Target: N-acetyltransferase domain-containing protein from Microbacteriaceae.

Target sequence: MTDQTGDSGQTGDSGPEPTGNTVDVRDNPGEQRFEAWFGGELAGIAFYQLQAGQLTFTHTEVQPGFEGHGIGGALANGALTAARASGAPVVPLCPFIADYIRKHPAFLDLVPGPVQKRLEL

Starting minibinder, the first template: DEREFLLEIYEILSKELFKSFREEQYYKKRAGKNKELRRKYERAKRRYETIKRIKNEFIEAYILQ

All structures and effects were computed rather than measured, each effect by comparing predicted interfaces.

## Step 1: F21E/L64P

Binder F21, in helix 1, rested against target R33, L42, I45 and F47, while loop residue L64 only grazed the target around L93. With F21E/L64P, predicted affinity fell sharply. The variant could not be placed reliably on the target. A charge in a largely hydrophobic patch or a proline-constrained backbone could have been responsible, but the edits were not separated. Neither was kept.

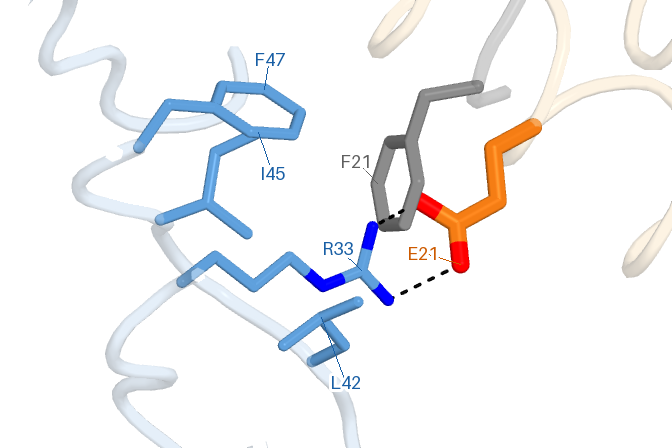
F21E beside target R33, L42, I45 and F47, with the old side chain gray, the new one orange and target residues blue. Throughout, dashed lines are the polar contacts of just the one model drawn; some don't hold up in repeat predictions, and the text doesn't count them.

## Step 2: I63V

In helix 2, binder I63 leaned on target L93 and hydrogen-bonded through its backbone to target R118. In the I63V variant, modelled binding was about as strong as in the template. Valine preserved both contacts, suggesting that the extra carbon of isoleucine added little. I63 stayed.

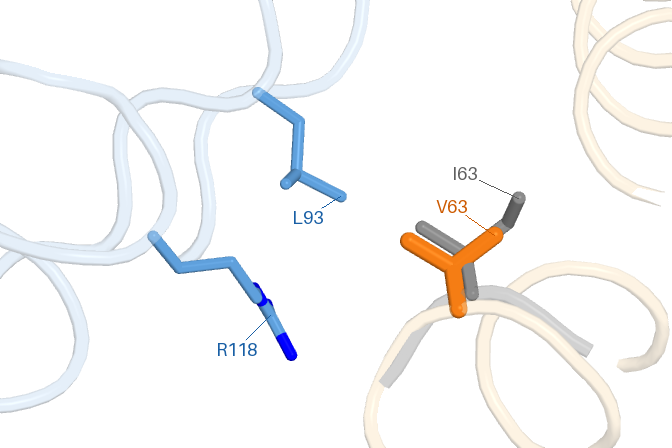
I63V with target L93 and R118.

## Step 3: E60N

Binder E60, in helix 2, lay against target Q51 and hydrogen-bonded to it. Evaluated E60N. Predicted verdict: gain. N60 only brushed target Q49 and Q51, so the contacts did not explain the improvement. A shorter, neutral amide may have been easier to accommodate beside these glutamines. E60N entered the template.

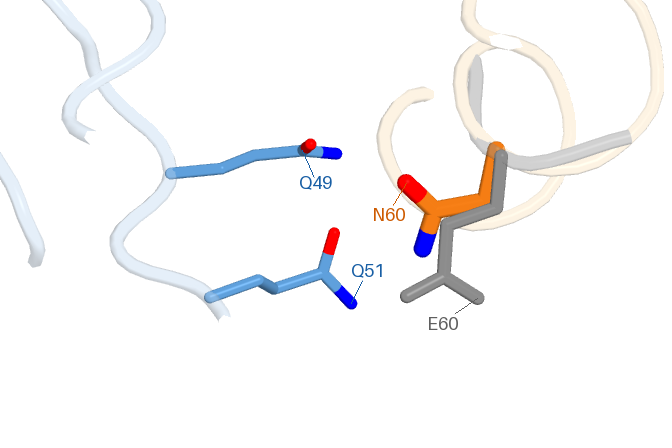
E60N with target Q49 and Q51.

## Step 4: E49L

Binder E49, in helix 2, sat near the like charge of target E31. Variant E49L behaved as a weaker binder in the prediction. L49 found no lasting target contact, although binder N60 gained a hydrogen bond to target Q51. Removing the apparent repulsion was not enough, and the contacts gave no clear reason for the loss. The template was unchanged.

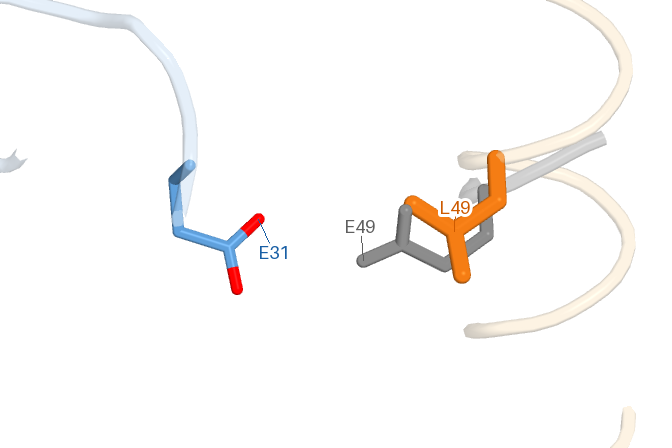
E49L with target E31.

## Step 5: I59S

Binder I59, in helix 2, pressed against target T58. The binder was modified through I59S, and its computed affinity dropped steeply. No dependable bound arrangement emerged. Serine probably offered too little side chain to fill the space beside T58. The edit was dropped.

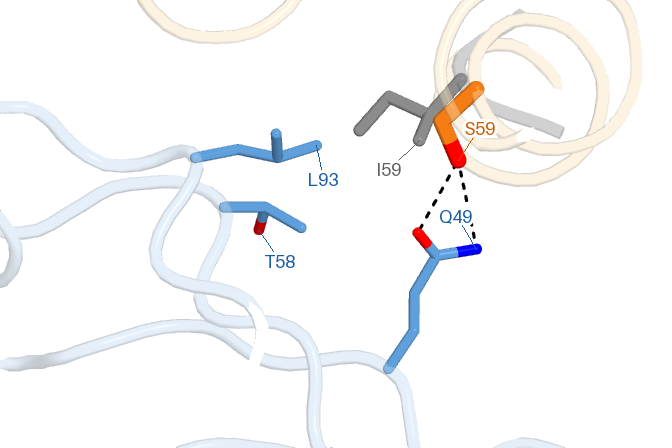
I59S with target Q49, T58 and L93.

## Step 6: F21A

The ring of binder F21 covered target R33, L42, I45 and F47. In the F21A variant, predicted binding was stronger than in the template. A21 made only glancing contact, but binder F18 now reached target F47, and binder R22 lay against target Q63 and hydrogen-bonded to it. Binder K52 and K55 lost hydrogen bonds to the backbone of target E31 and T58, respectively. Removing the ring may have let helix 1 settle more favorably on the target's strands. F21A was carried forward.

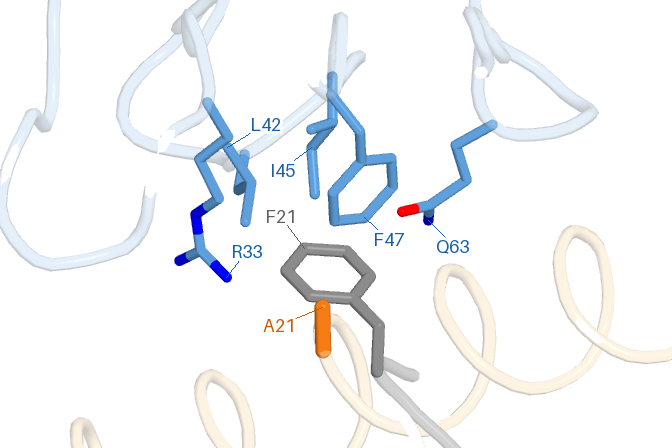
F21A with target R33, L42, I45, F47 and Q63.

## Step 7: S14K

Binder S14, in helix 1, was tucked against target H59. Evaluated S14K. Predicted verdict: large loss. K14 still met H59, while binder Y48 lost its hydrogen bond to target E31 and binder K55 gained one to target T58. These changes on the other helix suggested that the long, charged lysine shifted the fit. S14 stayed.

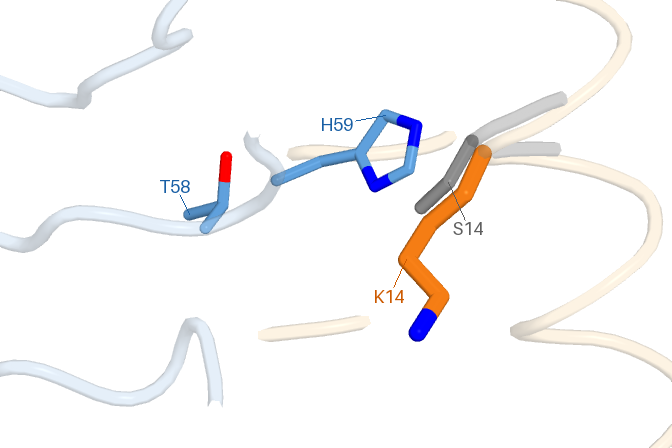
S14K with target T58 and H59.

## Step 8: I59T

Binder I59 still rested on target T58. Variant I59T was predicted to behave as an improved binder. T59 only skimmed target Q49 and L93, and a backbone hydrogen bond between binder N56 and target Q49 disappeared, so no added contact accounted for the gain. Threonine retains the beta branch that serine lacks, and the site may have preferred a compact, branched residue, though serine was tried on an earlier template. I59T was adopted.

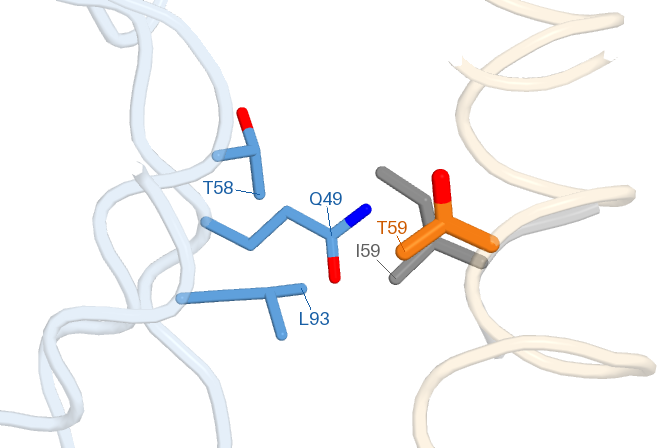
I59T with target Q49, T58 and L93.

## Step 9: K55V/I63L

In helix 2, binder K55 lightly touched target T58 and H59, and binder I63 now just reached target L93. Through K55V/I63L, expected affinity fell substantially. L63 remained marginal, while binder V55 and Y10 settled against target H59. Binder F18 exchanged target F47 for A43. That displacement may have outweighed the new packing, but neither edit could be blamed alone. Both were discarded.

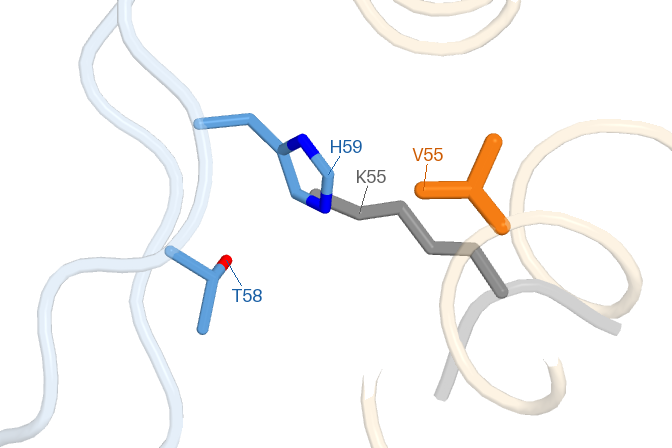
K55V with target T58 and H59.

## Step 10: Q65N

Binder Q65, in the C-terminal loop, had no persistent partner on the target. In the Q65N variant, computed binding roughly matched that of the template. N65 was equally unengaged, so shortening the amide side chain probably left the interface undisturbed. Q65 was retained.

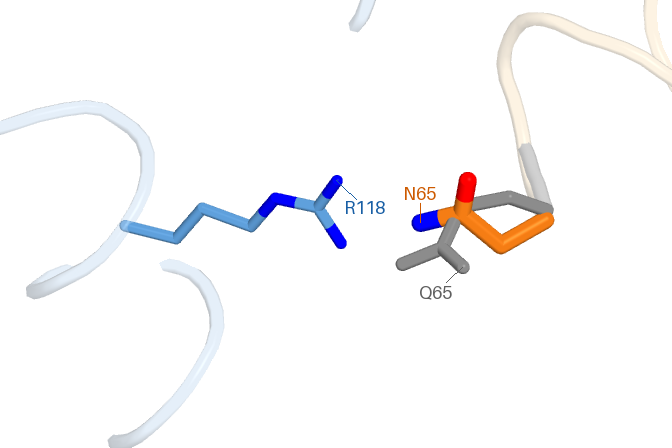
Q65N with target R118.

## Step 11: L7Y

Binder L7, in helix 1, made no sustained contact with the target. Evaluated L7Y. Predicted verdict: neutral. The larger tyrosine found no partner either, presumably because the position lay too far from the target. L7 stayed.

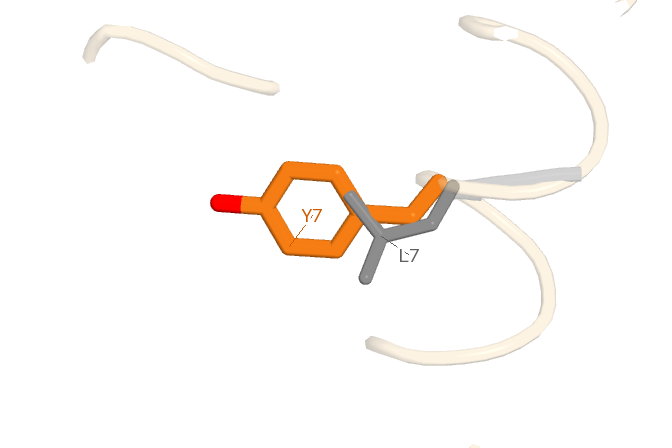
L7Y, with no target residue near enough to draw.

## Step 12: A21Q

Binder A21 sat just within reach of target R33, I45 and F47. Variant A21Q behaved as a severely compromised binder in the prediction, and its placement on the target was uncertain. Glutamine likely brought a polar group into a mostly nonpolar patch that could not replace its hydrogen bonds to water, as glutamate may have done in step 1. A21 was kept.

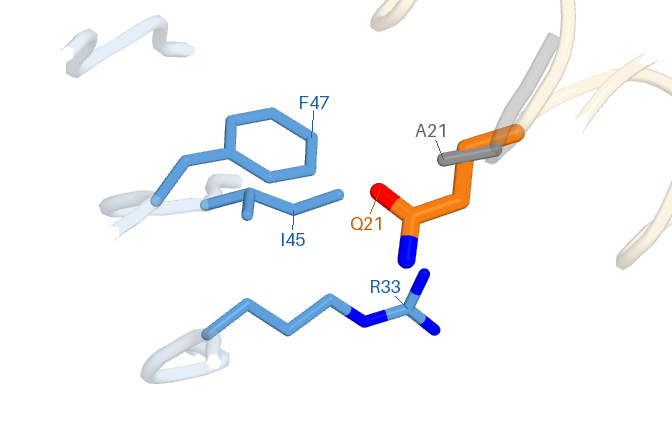
A21Q laid onto the template's pose, with target R33, I45 and F47.

## Step 13: Y48K

Binder Y48, in helix 2, hydrogen-bonded to target E31 and R33. Once the binder was modified through Y48K, its predicted affinity plunged. K48 formed a salt bridge with E31 but had no link to R33. Binder E24 came near the like charge of target E31, and binder K55 gained a hydrogen bond to target T58. A tyrosine hydroxyl both donates and accepts hydrogen bonds, which probably suited this acid and base pair better than a positive charge. Y48 remained.

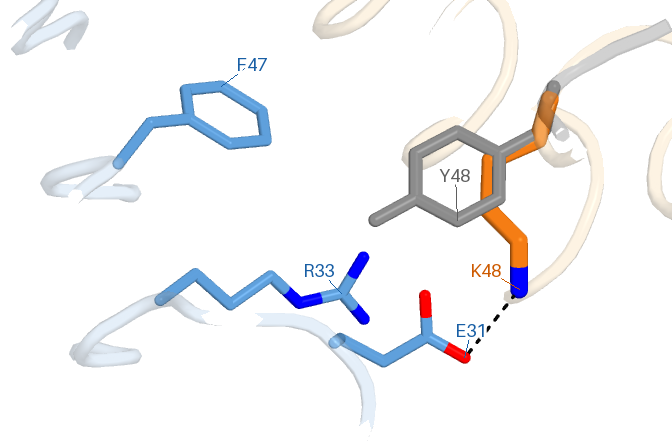
Y48K with target E31, R33 and F47.

## Step 14: K52E/I63E

In helix 2, binder K52 formed a salt bridge with target E31, and binder I63 grazed target L93. In the K52E/I63E variant, modelled binding was far weaker than in the template, with no trustworthy complex to inspect. Reversing the charge plausibly turned attraction to E31 into repulsion, though an acid beside hydrophobic L93 could also have contributed. Neither edit was kept.

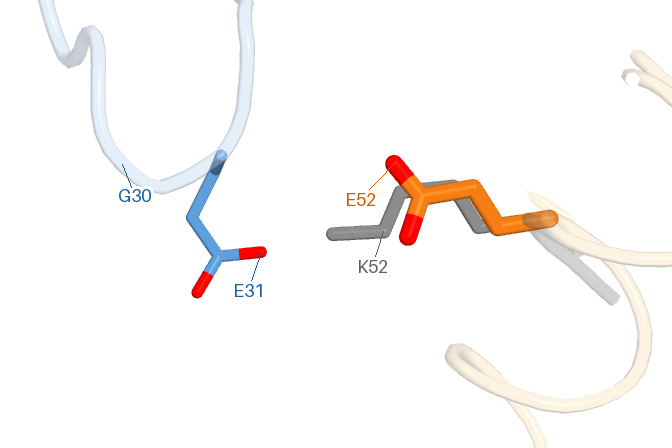
K52E laid onto the template's pose, with target G30 and E31.

## Step 15: A21F/Q25R

In helix 1, binder A21 brushed target R33, I45 and F47, while binder Q25 lay on target W37 and L42. Evaluated A21F/Q25R. Predicted verdict: large loss.

F21 recovered its original contacts and helix 2 gained others, but R25 held only target L42. Binder K15 lost a salt bridge with target E61, and binder F18 and R22 lost their packing on target F47 and Q63, respectively. Much of this reversed step 6, consistent with the ring hindering its neighbors, although the share due to Q25R was unknown. The template stood.

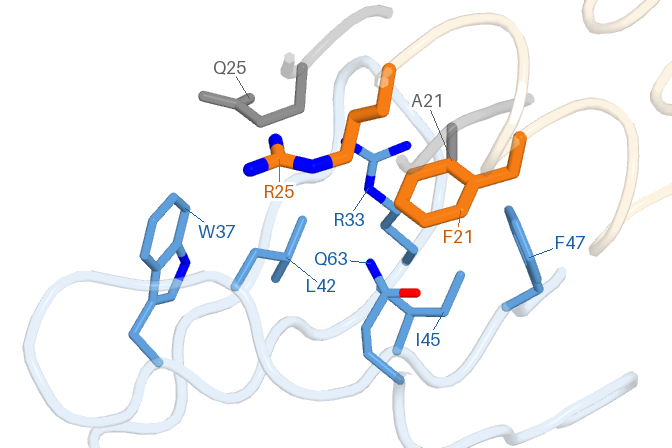
A21F/Q25R with target R33, W37, L42, I45, F47 and Q63.

## Step 16: N60L

Binder N60 made faint contact with target Q49 and Q51. Variant N60L was computed to behave as a poorer binder. L60 sat more closely against Q51, as E60 once had, yet asparagine outperformed both. The site seemed to favor a short, neutral, polar residue over closer packing. N60 was retained.

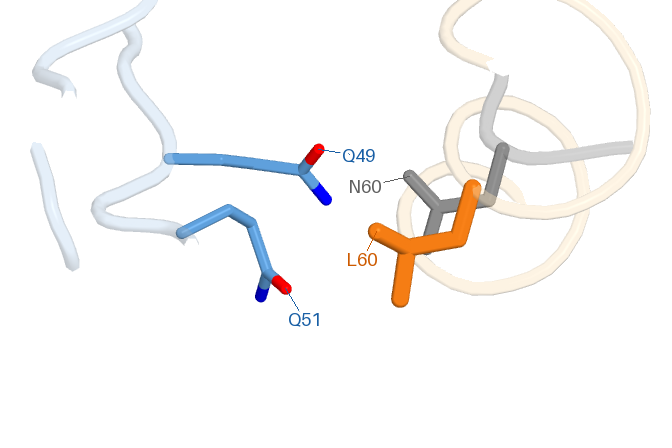
N60L with target Q49 and Q51.

## Step 17: R22I/E49L

Binder R22, in helix 1, lay along target Q63 and hydrogen-bonded to it and to the backbone of target L42. Binder E49 by now had no stable target contact. Through R22I/E49L, predicted affinity rose. I22 nestled against target L42 and Q63, while L49 just reached target E31. Nonpolar packing may have more than repaid the lost hydrogen bonds. E49L alone had been unfavorable, but on a different template, so the gain could be assigned only to the pair. Both edits were kept.

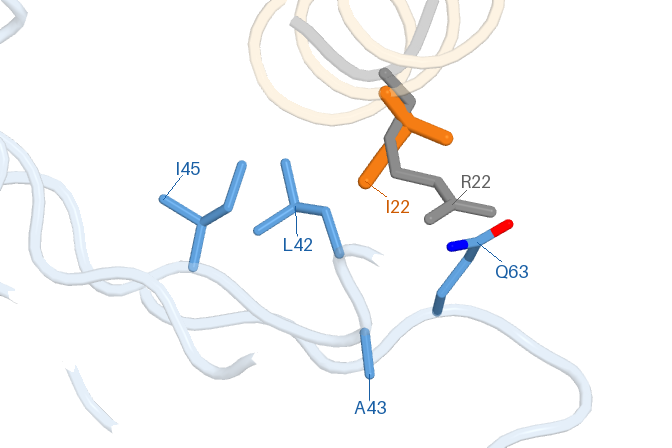
R22I with target L42, A43, I45 and Q63.

## The resulting design

The best design carried F21A/R22I/E49L/I59T/N60 in place of the starting residues, the last arising from E60N. It was predicted to bind far better than the start, with a confidently modelled interface.

Final sequence: DEREFLLEIYEILSKELFKSAIEEQYYKKRAGKNKELRRKYERAKRRYLTIKRIKNEFTNAYILQ

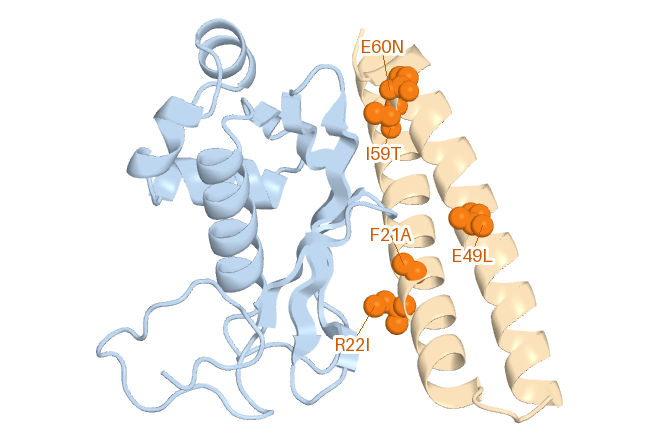
The final complex, with the target pale blue, the binder pale orange and side chains that differ from the start as orange spheres.

## What the predictions favored

The favored design laid helix 1 across the target's strands. Binder L17 and F18 supplied hydrophobic surface for target F47, with F18 extending over I45 and E61 to Q63. Binder I22 and Q25 covered target L42, and binder Y10 hydrogen-bonded to the backbone of target T58. Small residues did best at binder positions 14 and 21: serine beside target H59, and alanine over the hydrophobic patch.

On helix 2, the predictions favored tyrosine at 48 to link target E31 and R33, compact, branched threonine at 59, and a short neutral amide at 60. Basic binder residues met the target's acids, with K45 and K52 at E31, K15 at E61, and K29 and R30 at E41, although none was edited alone. The single edits tried at binder positions 7, 63 and 65 mattered little.

The predictions argued against lysine at binder position 14 or 48, a bulky or polar residue at 21, serine at 59 and leucine at 60. An acid at 52 and valine at 55 were also suspect, but only on the evidence of paired edits.